Mutating a helical minibinder against a bacterial DUF3275 protein

Target, a bacterial DUF3275 domain-containing protein: MSIRINGTLVIKEIKGANGKFCVGDLTTPIGEFKVKEPILDQFSEGRYEGEFLVENFYLSSYIWRGKSTTDIRAKVMEIFLDTVDEGKIEDVPTEPDPIATEPTAAANQAGQSDIPVPAALVQEHENQDPVFQELLELFGADLADLVWVSKDVKLDPTVDRAVFRSQRDRLKEMGYVFDAKSQGWSRKEE

Starting binder, 63 residues: SERELRREIREFLREYLYEVAEIRRALVEYMREHGYSEEEIDYYQKIFREKMREIQEMIRALQ

Predicted starting complex, target first:
Amino acid sequence: MSIRINGTLVIKEIKGANGKFCVGDLTTPIGEFKVKEPILDQFSEGRYEGEFLVENFYLSSYIWRGKSTTDIRAKVMEIFLDTVDEGKIEDVPTEPDPIATEPTAAANQAGQSDIPVPAALVQEHENQDPVFQELLELFGADLADLVWVSKDVKLDPTVDRAVFRSQRDRLKEMGYVFDAKSQGWSRKEE
Amino acid sequence: SERELRREIREFLREYLYEVAEIRRALVEYMREHGYSEEEIDYYQKIFREKMREIQEMIRALQ
Repeated sequence: MSIRINGTLVIKEIKGANGKFCVGDLTTPIGEFKVKEPILDQFSEGRYEGEFLVENFYLSSYIWRGKSTTDIRAKVMEIFLDTVDEGKIEDVPTEPDPIATEPTAAANQAGQSDIPVPAALVQEHENQDPVFQELLELFGADLADLVWVSKDVKLDPTVDRAVFRSQRDRLKEMGYVFDAKSQGWSRKEE
Repeated sequence: SERELRREIREFLREYLYEVAEIRRALVEYMREHGYSEEEIDYYQKIFREKMREIQEMIRALQ
């Protein structure tokens, strides 16, 4: 069950020990929420207006700088943008990296990321290039094929968060650029 | 002190409970204004009632 709510999402980039991650402040007619979903890690810092598909609202508690903090979070499943204004956001309190402080949702409930199963479950590919095999392991068959030939791709934000960040970083390394409105990755001209 | 810390946590949880209750009320109003069914609204009402009950139980446990 989900609700589609209009609002403004302010995304902030934070440099953590495990690389860049993003957090968001979502302002809606029903209140203000923190958004800490993996889908944000693809975005640049900025202000984003549109509609947000929210599955539920939940409490999150953590200790930061010796202080107990509780947020009301919105579990945002999809983002439908009307306006994108990328750029530096005003200083806000820093937050711990979600990978370090949250139970690994993939490990507890969605820990089905123990995926790769033997090569028998990967679509059979005749390409034995070591680089392609790396892409296959990181992205899976469908995305690896697209990346191999420099086609546009969209990442699946429901995978393990650390894997998602690795996918993002690998695409950037290969010259891909994220487009916030389409939420797709495309290769810059060679 | 442990007693003082427990009191501070209870006060925080009470403020938080109030915030959750206000969001629930605003959500119901938003959903009605935007054509959601009463069944859809009841789905989220149950979620919020369960969360509010959990917070109330935490407060009681810290007394």

The site is mostly β-strand, taking in target Ile3 to Asn6, Gly31 to Phe33, Val54 to Leu59, Ser61, Thr70 and Ile72. Target Met1, Ser2, Pro29 and Ile30 lie in adjoining loops. The binder meets this surface with two helices and the loop between them. Every structure and every effect on binding described here comes from a prediction model, and none is measured. Each variant is built on, and compared with, the best design so far, called the working design.

1. Ala26→Ile/Glu40→Met/Phe48→Tyr is predicted to be severely damaging. In the starting binder, Ala26 on helix 1 rests against target Ile30, while on helix 2 Glu40 lies against target Met1 and Phe48 against target Phe57. The model cannot place the variant reliably, so there are no new contacts to inspect. Added bulk at 26 or a hydroxyl at 48 could crowd a close nonpolar fit, but no single mutation can be blamed. The starting binder remains the working design.

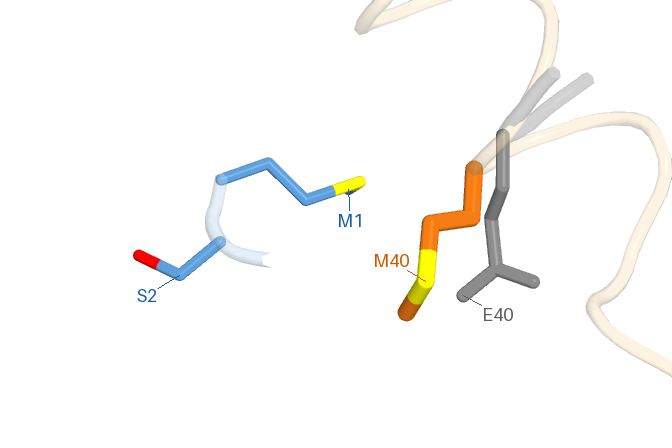
Binder Glu40→Met near target Met1 and Ser2, with the old side chain in gray, the new one in orange and target residues in blue. The close-ups each come from a single predicted structure, whose polar contacts are dashed; the text follows the consensus of the predictions, so the two can differ.

2. Tyr30→Leu scores far below the working design. This helix 1 tyrosine packs against target Ile5, Pro29 and Ile30, and hydrogen-bonds to target Asn6, including its backbone. With leucine, no dependable binding mode emerges. Leucine is still hydrophobic but is shorter and has no hydroxyl, which suggests that nonpolar character alone is not enough here. Tyr30 stays.

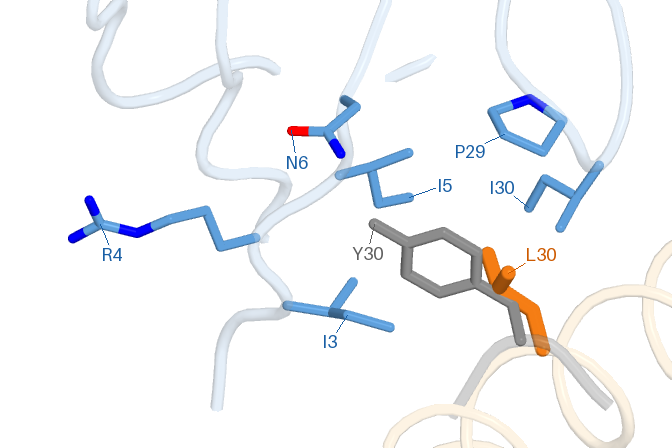
Binder Tyr30→Leu beside target Ile3 to Asn6, Pro29 and Ile30.

3. Tyr16→Leu/Glu19→Tyr/Tyr44→His comes out ahead in the prediction. On helix 1, Leu16 keeps the tyrosine's contacts with target Leu59 and Ile72 but lets go of Thr70. Glu19 has no consistent partner, whereas Tyr19 packs on target Ile72 and hydrogen-bonds to the backbone of target Glu32. On helix 2, His44 retains the bond to the target Met1 backbone and the contact with Ile3, but gives up the backbone bonds to Val54 and Glu55 and the packing on Met1 and Glu55. Binder Glu39 now touches target Met1.

The new contacts at 19 are a plausible source of the gain, since tyrosine can cover a nonpolar side chain while reaching a backbone group, but that mutation is not tested alone. All three mutations enter the working design.

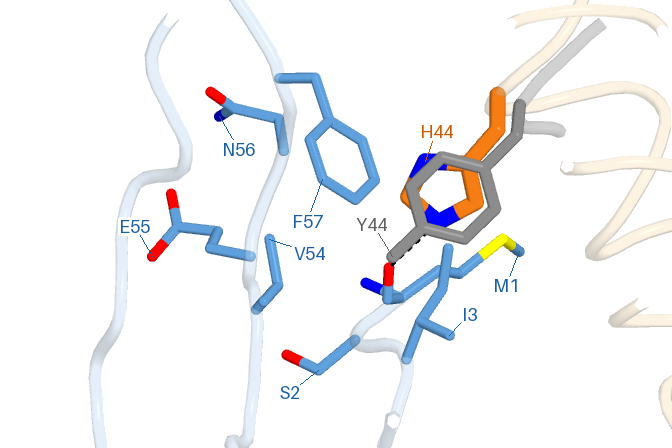
Binder Tyr44→His among target Met1 to Ile3 and Val54 to Phe57.

4. Leu27→Ile is expected to hurt badly. In the working design, Leu27 extends from helix 1 into a hydrophobic patch formed by target Ile3, Ile30 and Phe57. Its isomer leaves the complex without a trustworthy placement. The two residues are the same size and similarly hydrophobic, so shape is the likely cause: isoleucine branches at the β-carbon, putting bulk close to the helix, and also favors helices less. Leu27 is retained.

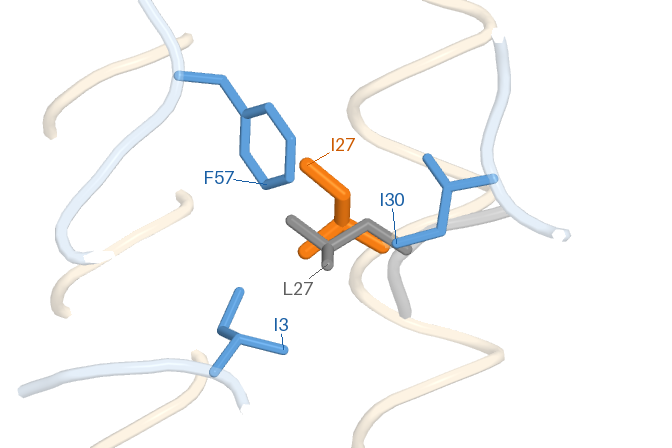
Binder Leu27→Ile facing target Ile3, Ile30 and Phe57.

5. With Tyr30→Glu, the binder is predicted to bind much worse. Tyr30 now hydrogen-bonds to the backbone of target Arg4 as well as to Asn6, and still covers Ile5, Pro29 and Ile30. The glutamate variant finds no convincing position on the target. A carboxylate can accept hydrogen bonds but normally cannot donate them, and it would bring a charge against nonpolar side chains. Taken with the leucine result, this suggests a need for both a broad nonpolar face and a polar tip. The mutation is dropped.

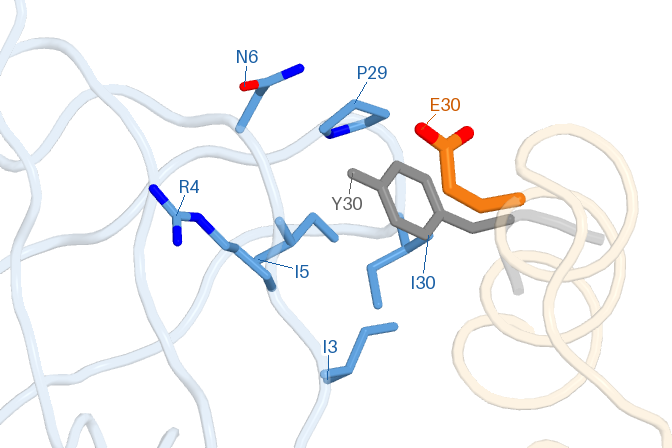
Binder Tyr30→Glu with target Ile3 to Asn6, Pro29 and Ile30.

6. Tyr19→Phe/Ile23→Leu falls behind in the prediction. Both positions are on helix 1. Phe19 still packs on target Ile72 but, lacking the hydroxyl, loses the bond to the Glu32 backbone. Leu23 keeps target Phe33 and trades Ile72 for Ile30. Farther along the helix, binder Tyr30 loses its bond to the target Asn6 backbone. The missing hydrogen bonds, the altered packing or both could account for the decline, and neither mutation is kept.

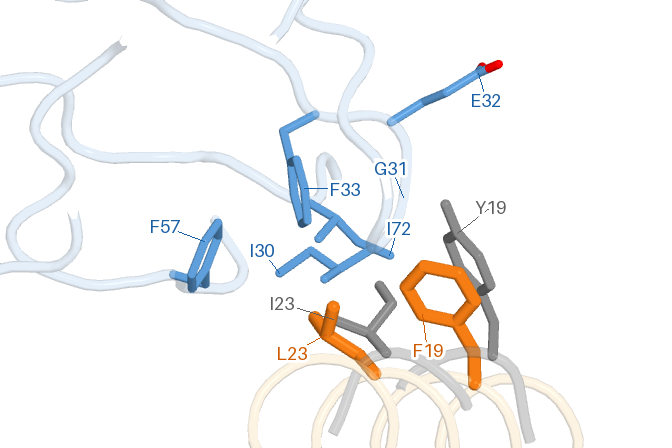
Binder Ile23→Leu and Tyr19→Phe near target Ile30 to Phe33, Phe57 and Ile72.

7. For Leu27→Phe/Glu39→Arg, the prediction is heavily damaging. The mutations replace the helix 1 leucine that meets target Ile3, Ile30 and Phe57, and the helix 2 glutamate that lies against target Met1. The resulting arrangement is too uncertain to read. A rigid phenyl ring may be too large for the space at 27, although the charge reversal at 39 could also contribute. The working design is unchanged.

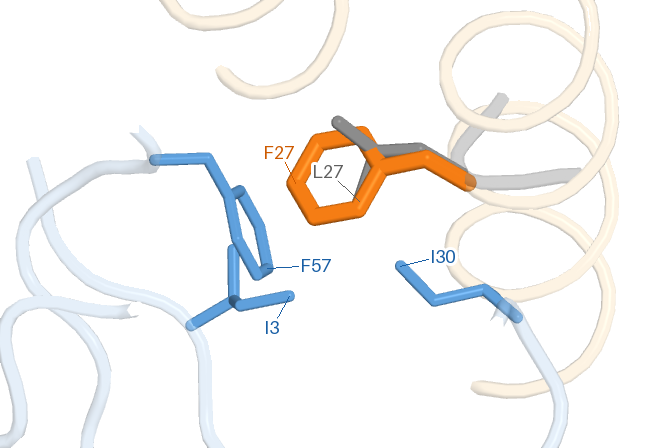
Binder Leu27→Phe against target Ile3, Ile30 and Phe57.

8. Ala26→Gln/Tyr30→Phe/Tyr36→Ala scores far below the working design. Ala26 sits against target Ile30, Tyr30 bonds to target Arg4 and Asn6, and Tyr36, in the binder's loop, packs on target Ile3 and bonds to the Arg4 backbone. The model settles on no reliable complex for the variant. Removing both hydroxyls plausibly releases this end of the binder from the target's first strand. However, the Tyr36 ring is also gone and position 26 is larger, so the cost of any one hydroxyl is unknown. The set is discarded.

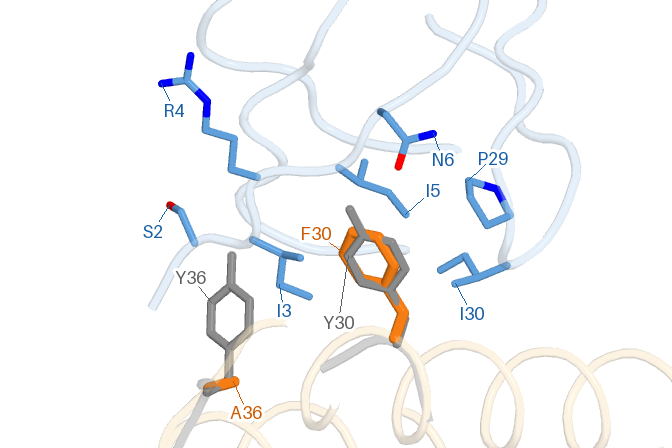
Binder Tyr30→Phe and Tyr36→Ala, with the variant laid onto the earlier design's pose, beside target Ser2 to Asn6, Pro29 and Ile30.

9. Ile23→Ala is predicted to bind far worse. From the middle of helix 1, isoleucine reaches target Phe33 and Ile72, whereas alanine only grazes target Ile30. Its neighbors pick up contacts: binder Leu16 with target Thr70, Tyr19 with Glu32, and Val20 with Ile72. Binder Leu27, meanwhile, loses target Ile3. The new contacts apparently cannot make up for leaving a central hydrophobic space unfilled. Ile23 stays.

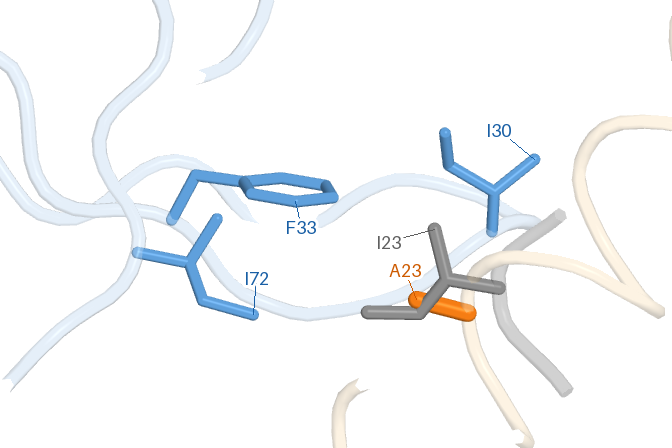
Binder Ile23→Ala opposite target Ile30, Phe33 and Ile72.

10. The combination Phe12→Tyr/Tyr36→Lys/Glu40→Met is expected to hurt severely. Phe12 on helix 1 only brushes target Thr70, and Glu40 on helix 2 is similarly marginal at target Met1. No credible docked structure is obtained for the variant. Tyr36 has the most to lose, since a flexible, charged lysine is a poor substitute for a ring that covers target Ile3 and bonds to the Arg4 backbone. That makes it the leading suspect, though it is not isolated. Nothing is carried forward.

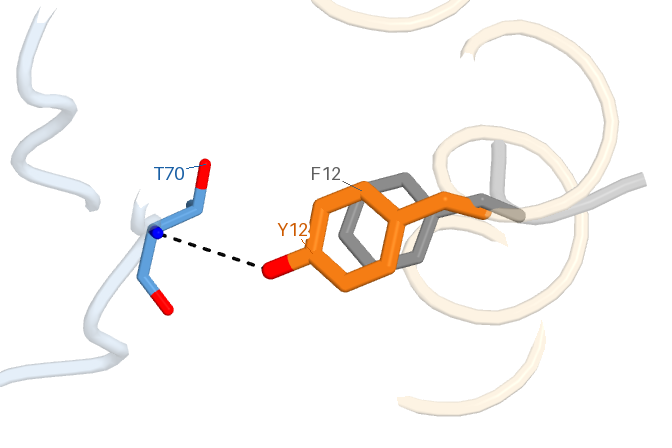
Binder Phe12→Tyr next to target Thr70.

11. Val20→Leu/His44→Tyr is predicted to be advantageous. On helix 1, valine makes only glancing contact with target Leu59 and Ile72, while the longer leucine packs against Leu59. On helix 2, histidine bonds to the target Met1 backbone and touches Ile3. The restored tyrosine bonds to the backbones of target Met1, Ser2 and Glu55, and packs on Met1, Ser2, Ile3 and Phe57. Binder Leu27 loses target Ile3, and binder Glu39 loses target Met1.

Greater reach at both positions probably outweighs these losses, although the credit cannot be divided. The result also hints that His44 was a passenger in variant 3. Both mutations join the working design.

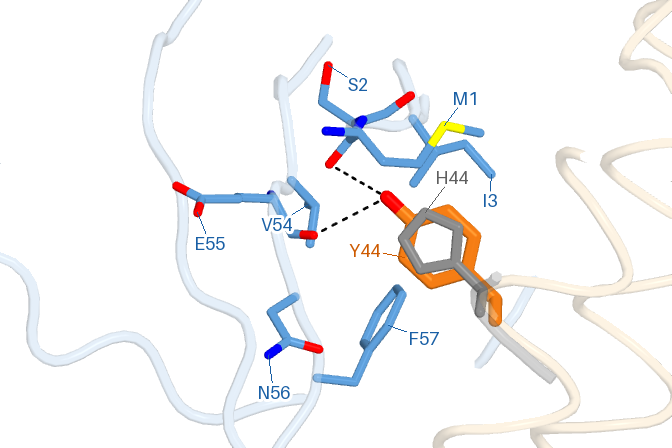
Binder His44→Tyr between target Met1 to Ile3 and Val54 to Phe57.

12. Ala26→Gln, on its own, scores below the working design. Both alanine and glutamine pack from helix 1 against target Ile30, so the contacts do not explain the drop. One possibility is that a longer, polar side chain is awkward beside this nonpolar loop and gains no hydrogen bond in return. Ala26 is kept.

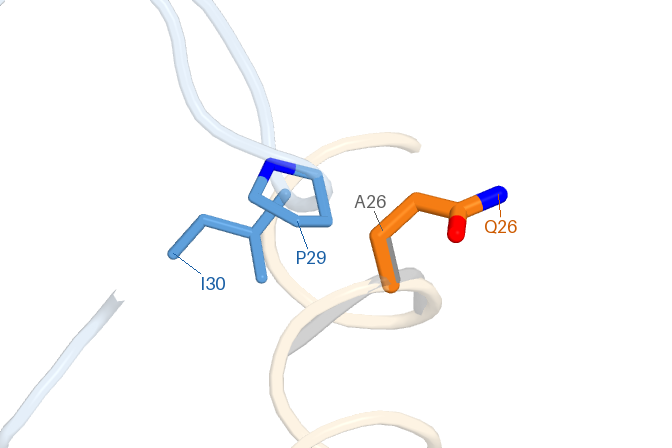
Binder Ala26→Gln beside target Pro29 and Ile30.

13. Ile23→Val/Ala26→Arg/Leu27→Phe comes out far behind in the prediction. These helix 1 positions form a continuous patch, with Ile23 on target Phe33 and Ile72, and Ala26 and Leu27 on target Ile30. Once they are changed, the binder's location becomes uncertain. Shrinking 23 while enlarging 26 and 27 probably spoils the fit, in line with earlier results at each position, but the individual shares are unknown. The variant is set aside.

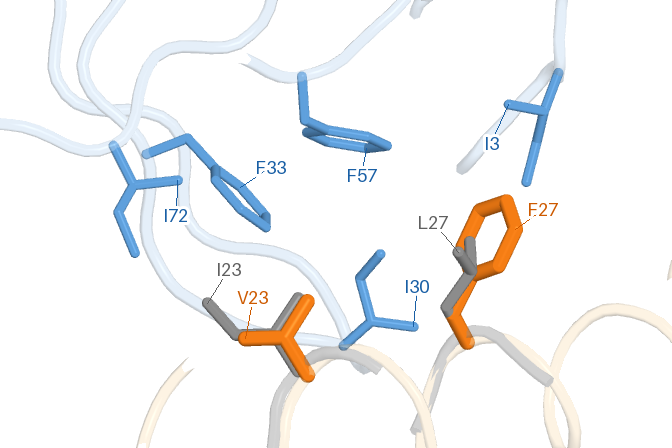
Binder Leu27→Phe and Ile23→Val with target Ile3, Ile30, Phe33, Phe57 and Ile72.

14. Lys51→Asn is expected to help. The helix 2 lysine scarcely reaches target Leu59, whereas asparagine packs against it and hydrogen-bonds to the backbone of target Phe57. A short, neutral amide seems well suited to pairing with an exposed strand backbone. The surrounding contacts shift too: binder Leu16 gains target Thr70, Ile23 gains Ile30, and Glu54 gains Leu59. Binder Leu16 and Tyr19 lose target Ile72, and Leu20 loses Leu59. The predicted benefit belongs to this one mutation, though it may act partly through that repacking. Asn51 enters the working design.

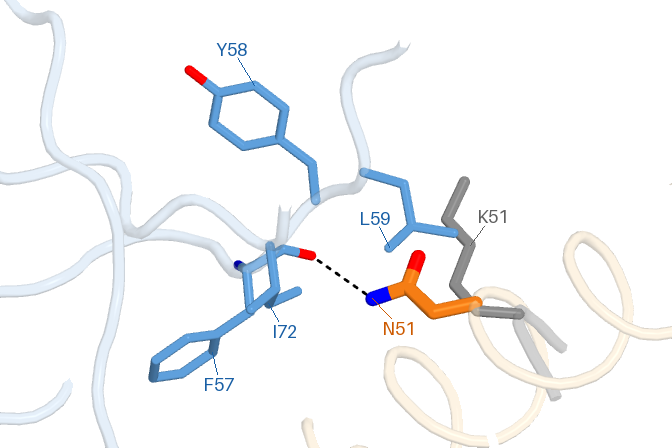
Binder Lys51→Asn near target Phe57, Tyr58, Leu59 and Ile72.

15. Leu27→Ala is predicted to be tolerated, with essentially no change. By now, this helix 1 leucine packs only on target Ile30, and alanine keeps that contact. Binder Leu16 and Tyr19 regain target Ile72, and binder Ile47 meets target Phe57, which may offset the lost volume. Position 27 thus seems to accept a smaller side chain more readily than a β-branched or aromatic one, although those were tried in earlier designs. With no gain, Leu27 stays.

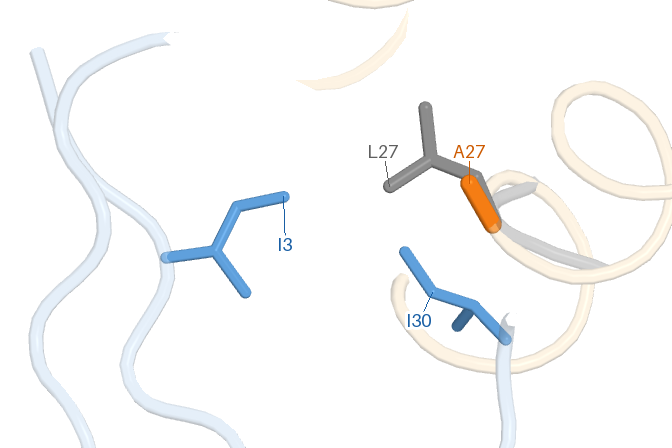
Binder Leu27→Ala facing target Ile3 and Ile30.

The best design overall is variant 14, which scores far above the starting binder and has a confidently predicted interface. Its net mutations are Tyr16→Leu/Glu19→Tyr/Val20→Leu/Lys51→Asn, with position 44 back at its original tyrosine.

Final sequence: SERELRREIREFLRELLYYLAEIRRALVEYMREHGYSEEEIDYYQKIFRENMREIQEMIRALQ

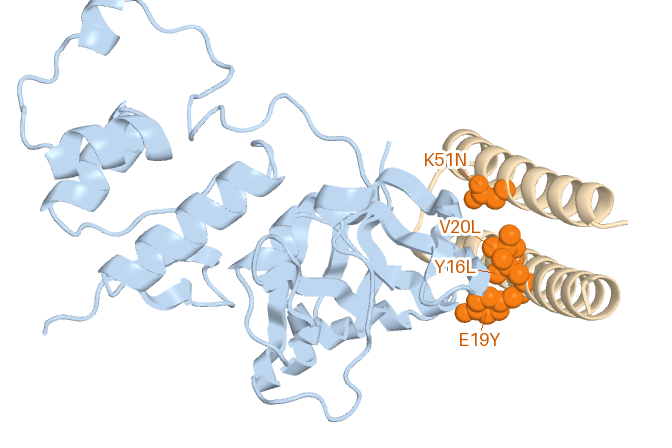
The final complex, with the target in pale blue, the binder in pale orange and the side chains that differ from the start as orange spheres.

The predictions favor a binder that fits closely over the target's hydrophobic side chains and hydrogen-bonds to the backbone around them. On helix 1, the best-supported positions are Ile23, whose nonpolar bulk meets target Ile30 and Phe33, and Tyr30, whose ring covers target Ile5, Pro29 and Ile30 while its hydroxyl is placed to bond with Arg4 and Asn6. Between them, alanine is favored at 26, and leucine or alanine at 27. On helix 2, the short amide of Asn51 is preferred to lysine beside target Phe57 and Leu59.

Other preferences rest on combined mutations and are less certain. They are for tyrosines that reach the target backbone from binder positions 19 (to Glu32), 36 (to Arg4) and 44 (to Met1, Ser2 and Glu55), and for leucines at 16 and 20, near target Thr70 and Ile72. The predictions argue against cutting Ile23 back to alanine, enlarging Ala26, putting isoleucine or probably phenylalanine at 27, and replacing Tyr30 with a side chain that is only nonpolar or only polar.